# Mutating a nanobody against a response regulator receiver protein

The target was a response regulator receiver protein from Desulfovibrionaceae: MSIVLATARPEALAGFTKALADATGQDVAVAPSGAVTLEWVAAKAPALVVVDEGLPDHKPLDLVREIMMVSAMTLTAVITAMAEEEFHEEAEGYGVLMPLPPDPTPADGVELARRMSGI

The starting binder was this nanobody: QWQLVESGGGLVQAGGSLRLSCTASGFTVSDNIMVWYRQTAGNEREWVAMIIPGGTAFYADSVEGRFTISRDNAKNTVYLQMNSLKPEDTAVYYCAARVRNRAPEQMQVYWGQGTPVTVSS

Here is the predicted structure of the unmutated complex.
Amino acid sequence: MSIVLATARPEALAGFTKALADATGQDVAVAPSGAVTLEWVAAKAPALVVVDEGLPDHKPLDLVREIMMVSAMTLTAVITAMAEEEFHEEAEGYGVLMPLPPDPTPADGVELARRMSGI
Amino acid sequence: QWQLVESGGGLVQAGGSLRLSCTASGFTVSDNIMVWYRQTAGNEREWVAMIIPGGTAFYADSVEGRFTISRDNAKNTVYLQMNSLKPEDTAVYYCAARVRNRAPEQMQVYWGQGTPVTVSS
């Protein structure tokens, strides 16, 4: 199984990414856009896609929806500055595993790994 | 214990129809993402249809317009109505669920046993 990180700022997420990779035992591949993310999801059916804000071609929840239509069992998590209550309402029904703060920490990576371990 | 049990598969002539059923126990179908997959011999499972908690349905291009996913919440059952069947629809059909647990917060995936469908030419 593999993990995809959809982001235009991979260096800013390095600590989080390393913690997630270490905790899951999975490689994390970086996709710089929604289009690349969707291509890789179709080809590899990763266990998880972490969707960051700031992608050049997709809003985060639009990408989540498209990921679901390409690989229904691929889990998602969303890095967002959106207030928790607003995110919950906007993402309701899409099965997003958890929202993450804009500067996610290594502890966030460990928690995300824990939430996906029931797979 | 969580379970998914499919039924309704069988042999049908091309152009015919079948309705598959998937009854869940241990969780509520309307609260979770429910998916139909299919698998042909020697290939990986491919998704076919999905219904999310809000009731919105999604379909693979190969079946859109011919298949309909629906649910009956009173029976805790998801259906796949398959119309205008073609020989290439021959596969084992699986029901699957993405279930959110809340204590502890985790996502779990459950699969049914599969129900075979054969479409003869």

The site combined the target's helical residues M68, M69, G93, Y94, R114 and R115 with its strand residue L75 and loops around A72, M73 and G95. The binder's CDR1, CDR2 and framework covered target M68, M69, A72, M73, G93 and Y94, while CDR3 reached from target M73 to R115. Numbering is sequential along each chain and follows no antibody scheme.

All structures were computer models, and all outcomes were predictions drawn from them rather than measurements.

## Trial 1: P53I/Q106T

In the starting binder, P53 of CDR2 rested against target G93. Q106 of CDR3 touched target R115 and hydrogen-bonded to target S117 and the R114 backbone. The double mutant ranked better and became the running best.

I53 still met target G93, and T106 kept only the contact with target R115. The glutamine's hydrogen bonds therefore seemed dispensable, though neither mutation could be credited separately.

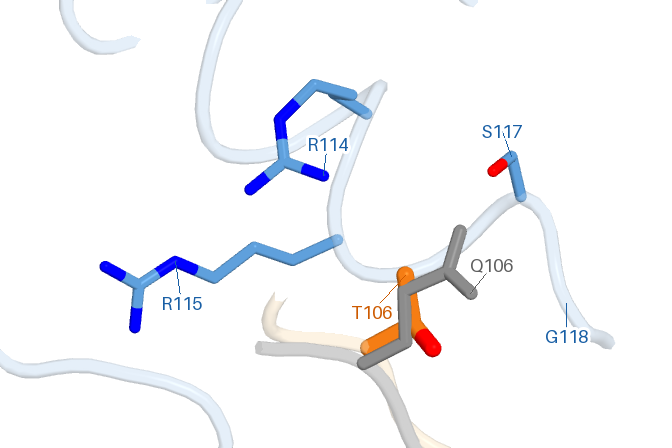
Q106T near target R114, R115, S117 and G118, with the old side chain gray, the new one orange and target residues blue. Only one of the repeated predictions is pictured each time, with dashes for its possible hydrogen bonds; the text goes by what most predictions agree on, which may be fewer bonds.

## Trial 2: T106D/Q108L

In CDR3, T106 lay against target R115 and Q108 against target G118. Replacing both was predicted to be very damaging, and the running best stayed.

The variant could not be placed reliably on the target, leaving its contacts unknown and the blame unassigned.

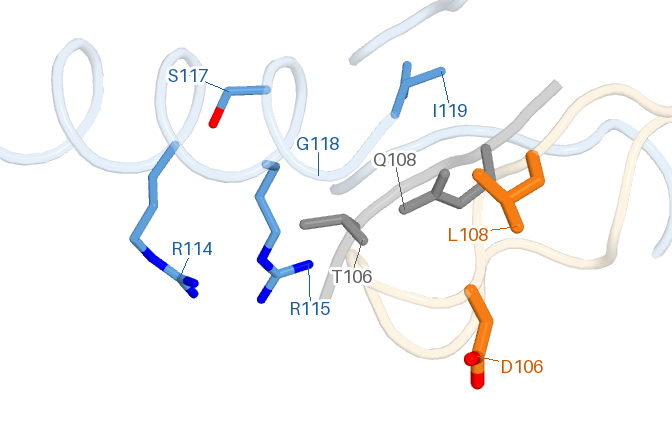
T106D/Q108L with target R114, R115, S117, G118 and I119.

## Trial 3: E105G

E105 in CDR3 touched target R115 and hydrogen-bonded through its backbone to target R114. The glycine variant ranked far lower than the running best and was dropped.

No dependable model of the complex emerged. Removing an acidic side chain beside the target's arginines, or making the loop more flexible, could have been responsible.

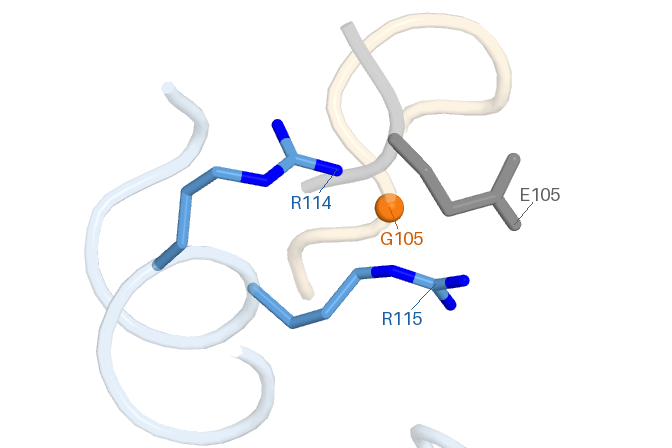
E105G beside target R114 and R115.

## Trial 4: E105R

The same binder glutamate, next to target R114 and R115, became arginine. This mutation was expected to hurt badly and was not kept.

The binding geometry was again uncertain. Charge repulsion was plausible, but the simplest reading of both substitutions was that this basic patch favored the glutamate itself.

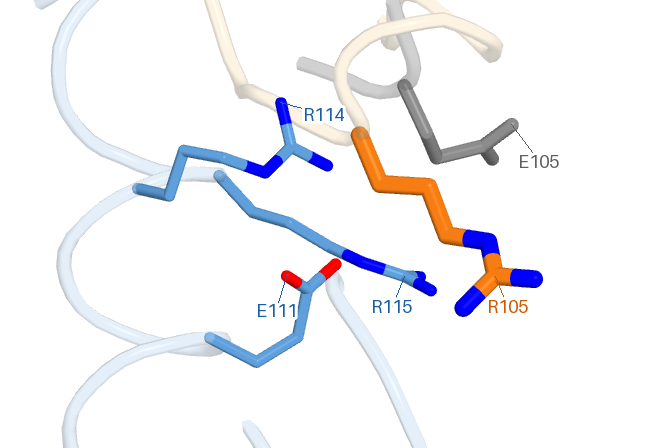
E105R laid onto the earlier design's pose, with target E111, R114 and R115.

## Trial 5: R100Y

R100 in CDR3 hydrogen-bonded to the backbone of target V96 and L97, although it sat near the like charge of target R115. Tyrosine ranked worse, so arginine remained.

Y100 only grazed target L97 and R115, while binder E105 gained a salt bridge to that arginine. Losing the bonds to the backbone probably outweighed the more favorable charge arrangement.

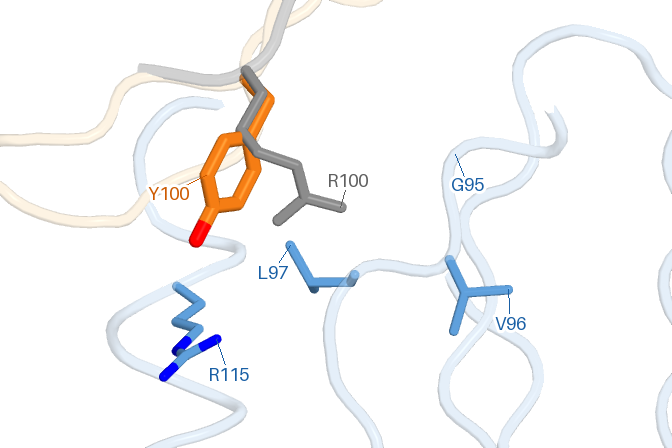
R100Y with target G95, V96, L97 and R115.

## Trial 6: G54V/F58L

In CDR2, G54 made marginal contact with target G93, and F58 leaned on target M69. Together the mutations ranked far worse than the running best and were discarded.

The model gave no trustworthy placement. Either added bulk at the glycine or loss of the aromatic ring beside methionine might have mattered.

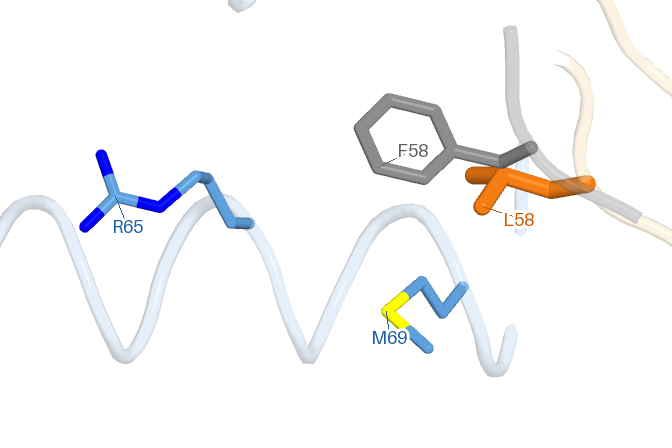
F58L near target R65 and M69.

## Trial 7: R98K

R98 in CDR3 hydrogen-bonded to the backbone of target A72 and G95 and lay along target M73 and L75. Lysine was predicted to be advantageous and entered the running best.

K98 kept those contacts, except that the bond to target G95 gave way to one with the target T74 backbone. Binder I52 gained contact with target M68, and binder M107 with target G95. The smaller cationic group may have let neighboring residues settle closer.

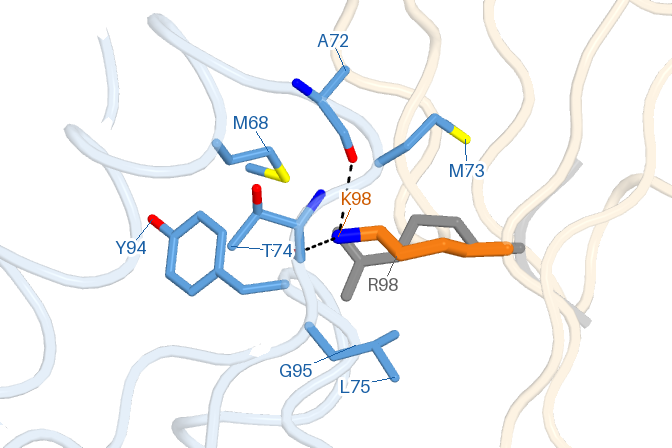
R98K among target M68, A72, M73, T74, L75, Y94 and G95.

## Trial 8: P104D

P104 in CDR3 only brushed target R114. With aspartate there, the design ranked higher and became the running best.

D104 formed a backbone hydrogen bond to target R114 as binder E105 lost its own. The contacts just gained by binder I52 and M107 disappeared, and binder R100 again lay near target R115. These exchanges did not clearly explain the gain, though releasing proline's backbone constraint or adding negative charge near arginines may have helped.

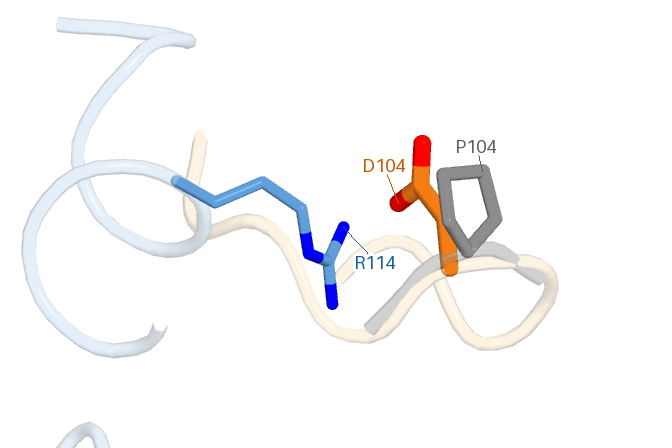
P104D beside target R114.

## Trial 9: G54V

Binder G54, at the edge of contact with target G93, was now mutated alone. Valine was expected to hurt and was left out.

V54 reached target E92, but binder I53 lost its backbone-to-backbone hydrogen bond with target G93. Glycine probably allowed the loop shape that bond required. The penalty was milder than in trial 6, suggesting that F58L had contributed there, although the backgrounds differed.

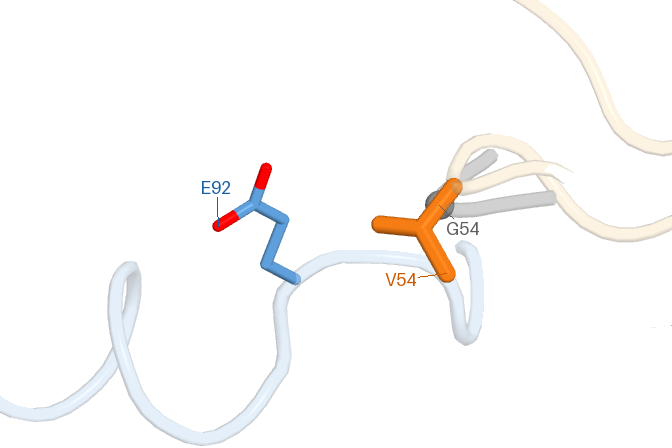
G54V beside target E92.

## Trial 10: Q108H

Q108 in CDR3 sat against target G118. Histidine ranked better and was carried forward.

H108 touched the same residue, so the contacts offered no clear explanation. A flat ring might have fitted more snugly over the glycine backbone.

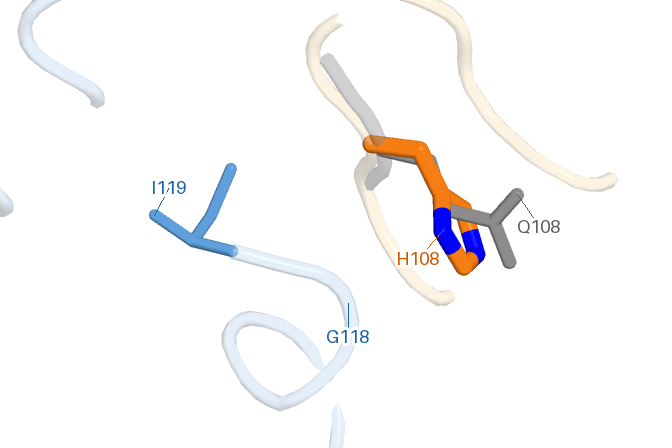
Q108H with target G118 and I119.

## Trial 11: M50F

M50 in CDR2 contacted target M68 and A72. Phenylalanine was predicted to be tolerated, ranking about level with the running best, which kept methionine.

F50 additionally reached target M69, and binder I33 met target M68. This hydrophobic patch apparently had room for a ring without rewarding the extra contact.

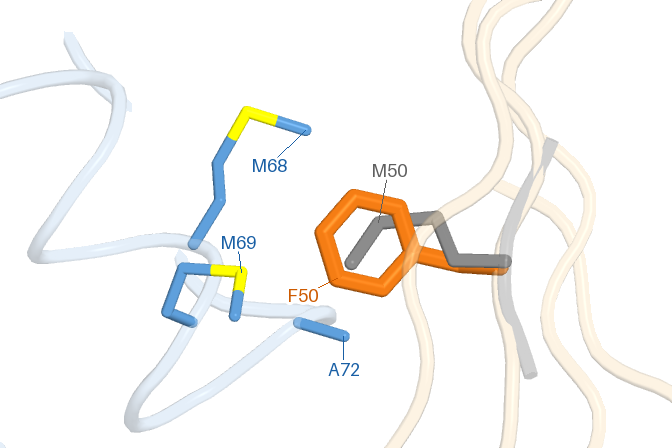
M50F with target M68, M69 and A72.

## Trial 12: T28I

T28 in CDR1 had no consistent contact with the target. The ranking was essentially unchanged by isoleucine, and the mutation was not adopted.

I28 also stayed off the interface, which likely explained the indifference.

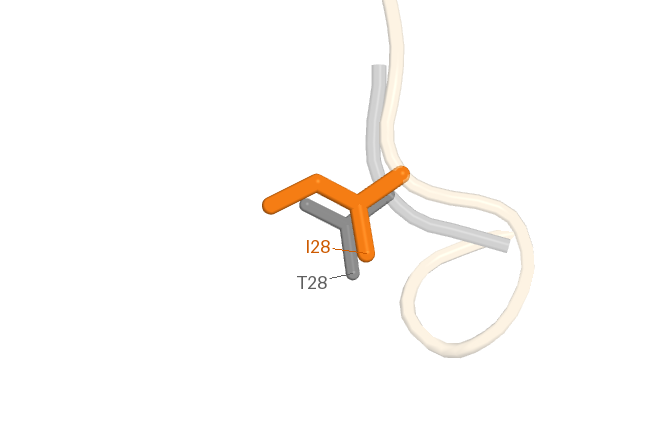
T28I, with no target residue close enough to draw.

## Trial 13: I52H

I52 in CDR2 nestled against target G93 and Y94. Histidine ranked far lower, leaving the running best unchanged.

H52 still touched target Y94 and hydrogen-bonded to the target G93 backbone, but binder W47 lost contact with target A72. A polar ring seemed a poor substitute for a branched aliphatic side chain, even with a new hydrogen bond.

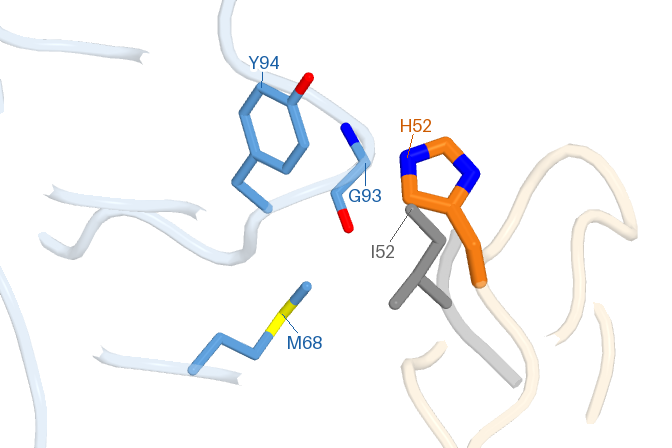
I52H among target M68, G93 and Y94.

## Trial 14: T106D

Binder T106, which rested on target R115, became aspartate with no accompanying mutation. The variant ranked worse, and threonine stayed.

D106 formed a salt bridge with target R114 but no longer lay against target R115. An exposed ion pair may have been worth less than that packing. The result suggested that T106D had contributed to the larger loss in trial 2.

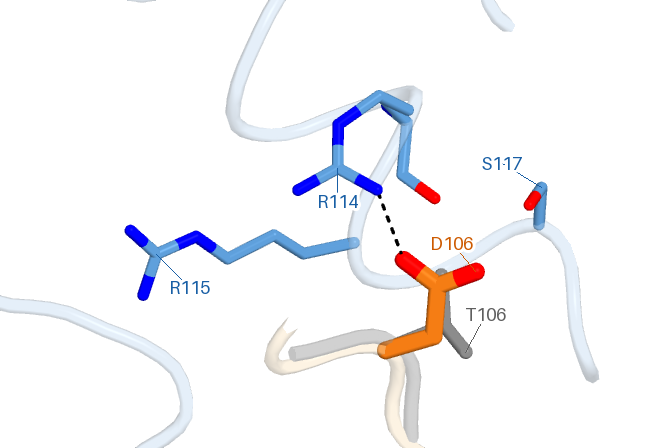
T106D near target R114, R115 and S117.

## Trial 15: I52Y

Binder I52, in contact with target G93 and Y94, was changed to tyrosine. This was predicted to be strongly damaging and was set aside.

Y52 touched target M68 and Y94 but no longer G93. Since histidine had also fared badly, the space probably suited isoleucine's shape better than a rigid ring.

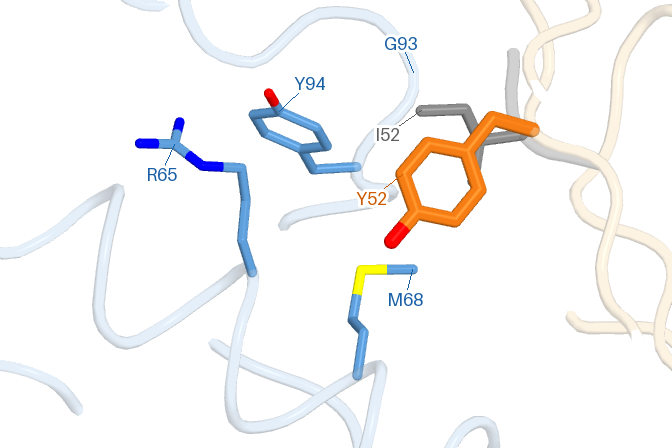
I52Y among target R65, M68, G93 and Y94.

## Trial 16: V35P

V35 in CDR1 pressed against target A72 and M73. Proline ranked far worse than the running best and was not retained.

P35 kept both contacts, but its neighbors rearranged. Binder W47 lost its hydrogen bond to the target M69 backbone and its contact with target A72. Meanwhile binder Y37 bonded to the target A72 backbone, and binder M50 reached target M69. Proline, lacking a backbone NH, may have distorted the structure supporting this face.

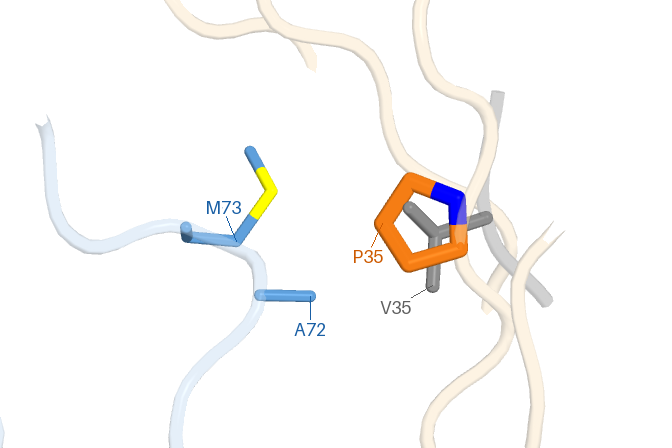
V35P beside target A72 and M73.

## The final design: P53I/R98K/P104D/Q106T/Q108H

The overall best, reached in trial 10, ranked far better than the start, and its interface was modeled with confidence.

Its sequence was: QWQLVESGGGLVQAGGSLRLSCTASGFTVSDNIMVWYRQTAGNEREWVAMIIIGGTAFYADSVEGRFTISRDNAKNTVYLQMNSLKPEDTAVYYCAAKVRNRADETMHVYWGQGTPVTVSS

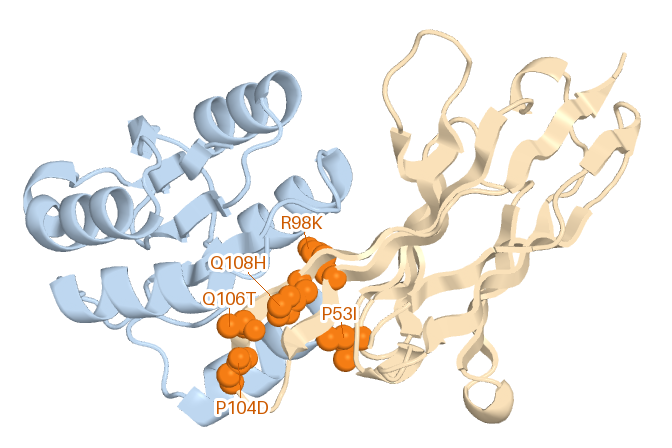
The final complex, with the target pale blue, the binder pale orange and side chains that differ from the start as orange spheres.

## What this target wanted from a binder

The predictions favored hydrophobic cover for target M68, M69, A72 and M73, supplied mainly by binder V35, Y37, W47, M50, F58 and V109. Position 50 accepted methionine or phenylalanine. Beside target G93 and Y94, they favored aliphatic I52 and flexible G54 in the binder, with its I53 backbone bonded to the target.

In CDR3, the preferred side chains at 98 and 100 were lysine and arginine, long donors that reached the target's loop backbones. Target R114 and R115 were best met by the binder's acidic D104 and E105, small neutral T106 and the backbone of M107, whose side chain covered target L75 and L97. Binder H108 was favored over glutamine against target G118.

The binder changes to avoid were proline at 35, histidine or tyrosine at 52, valine at 54, tyrosine at 100, glycine or arginine at 105, and aspartate at 106. In several of these variants, a new salt bridge or hydrogen bond did not make up for lost packing or lost bonds to the target's backbone.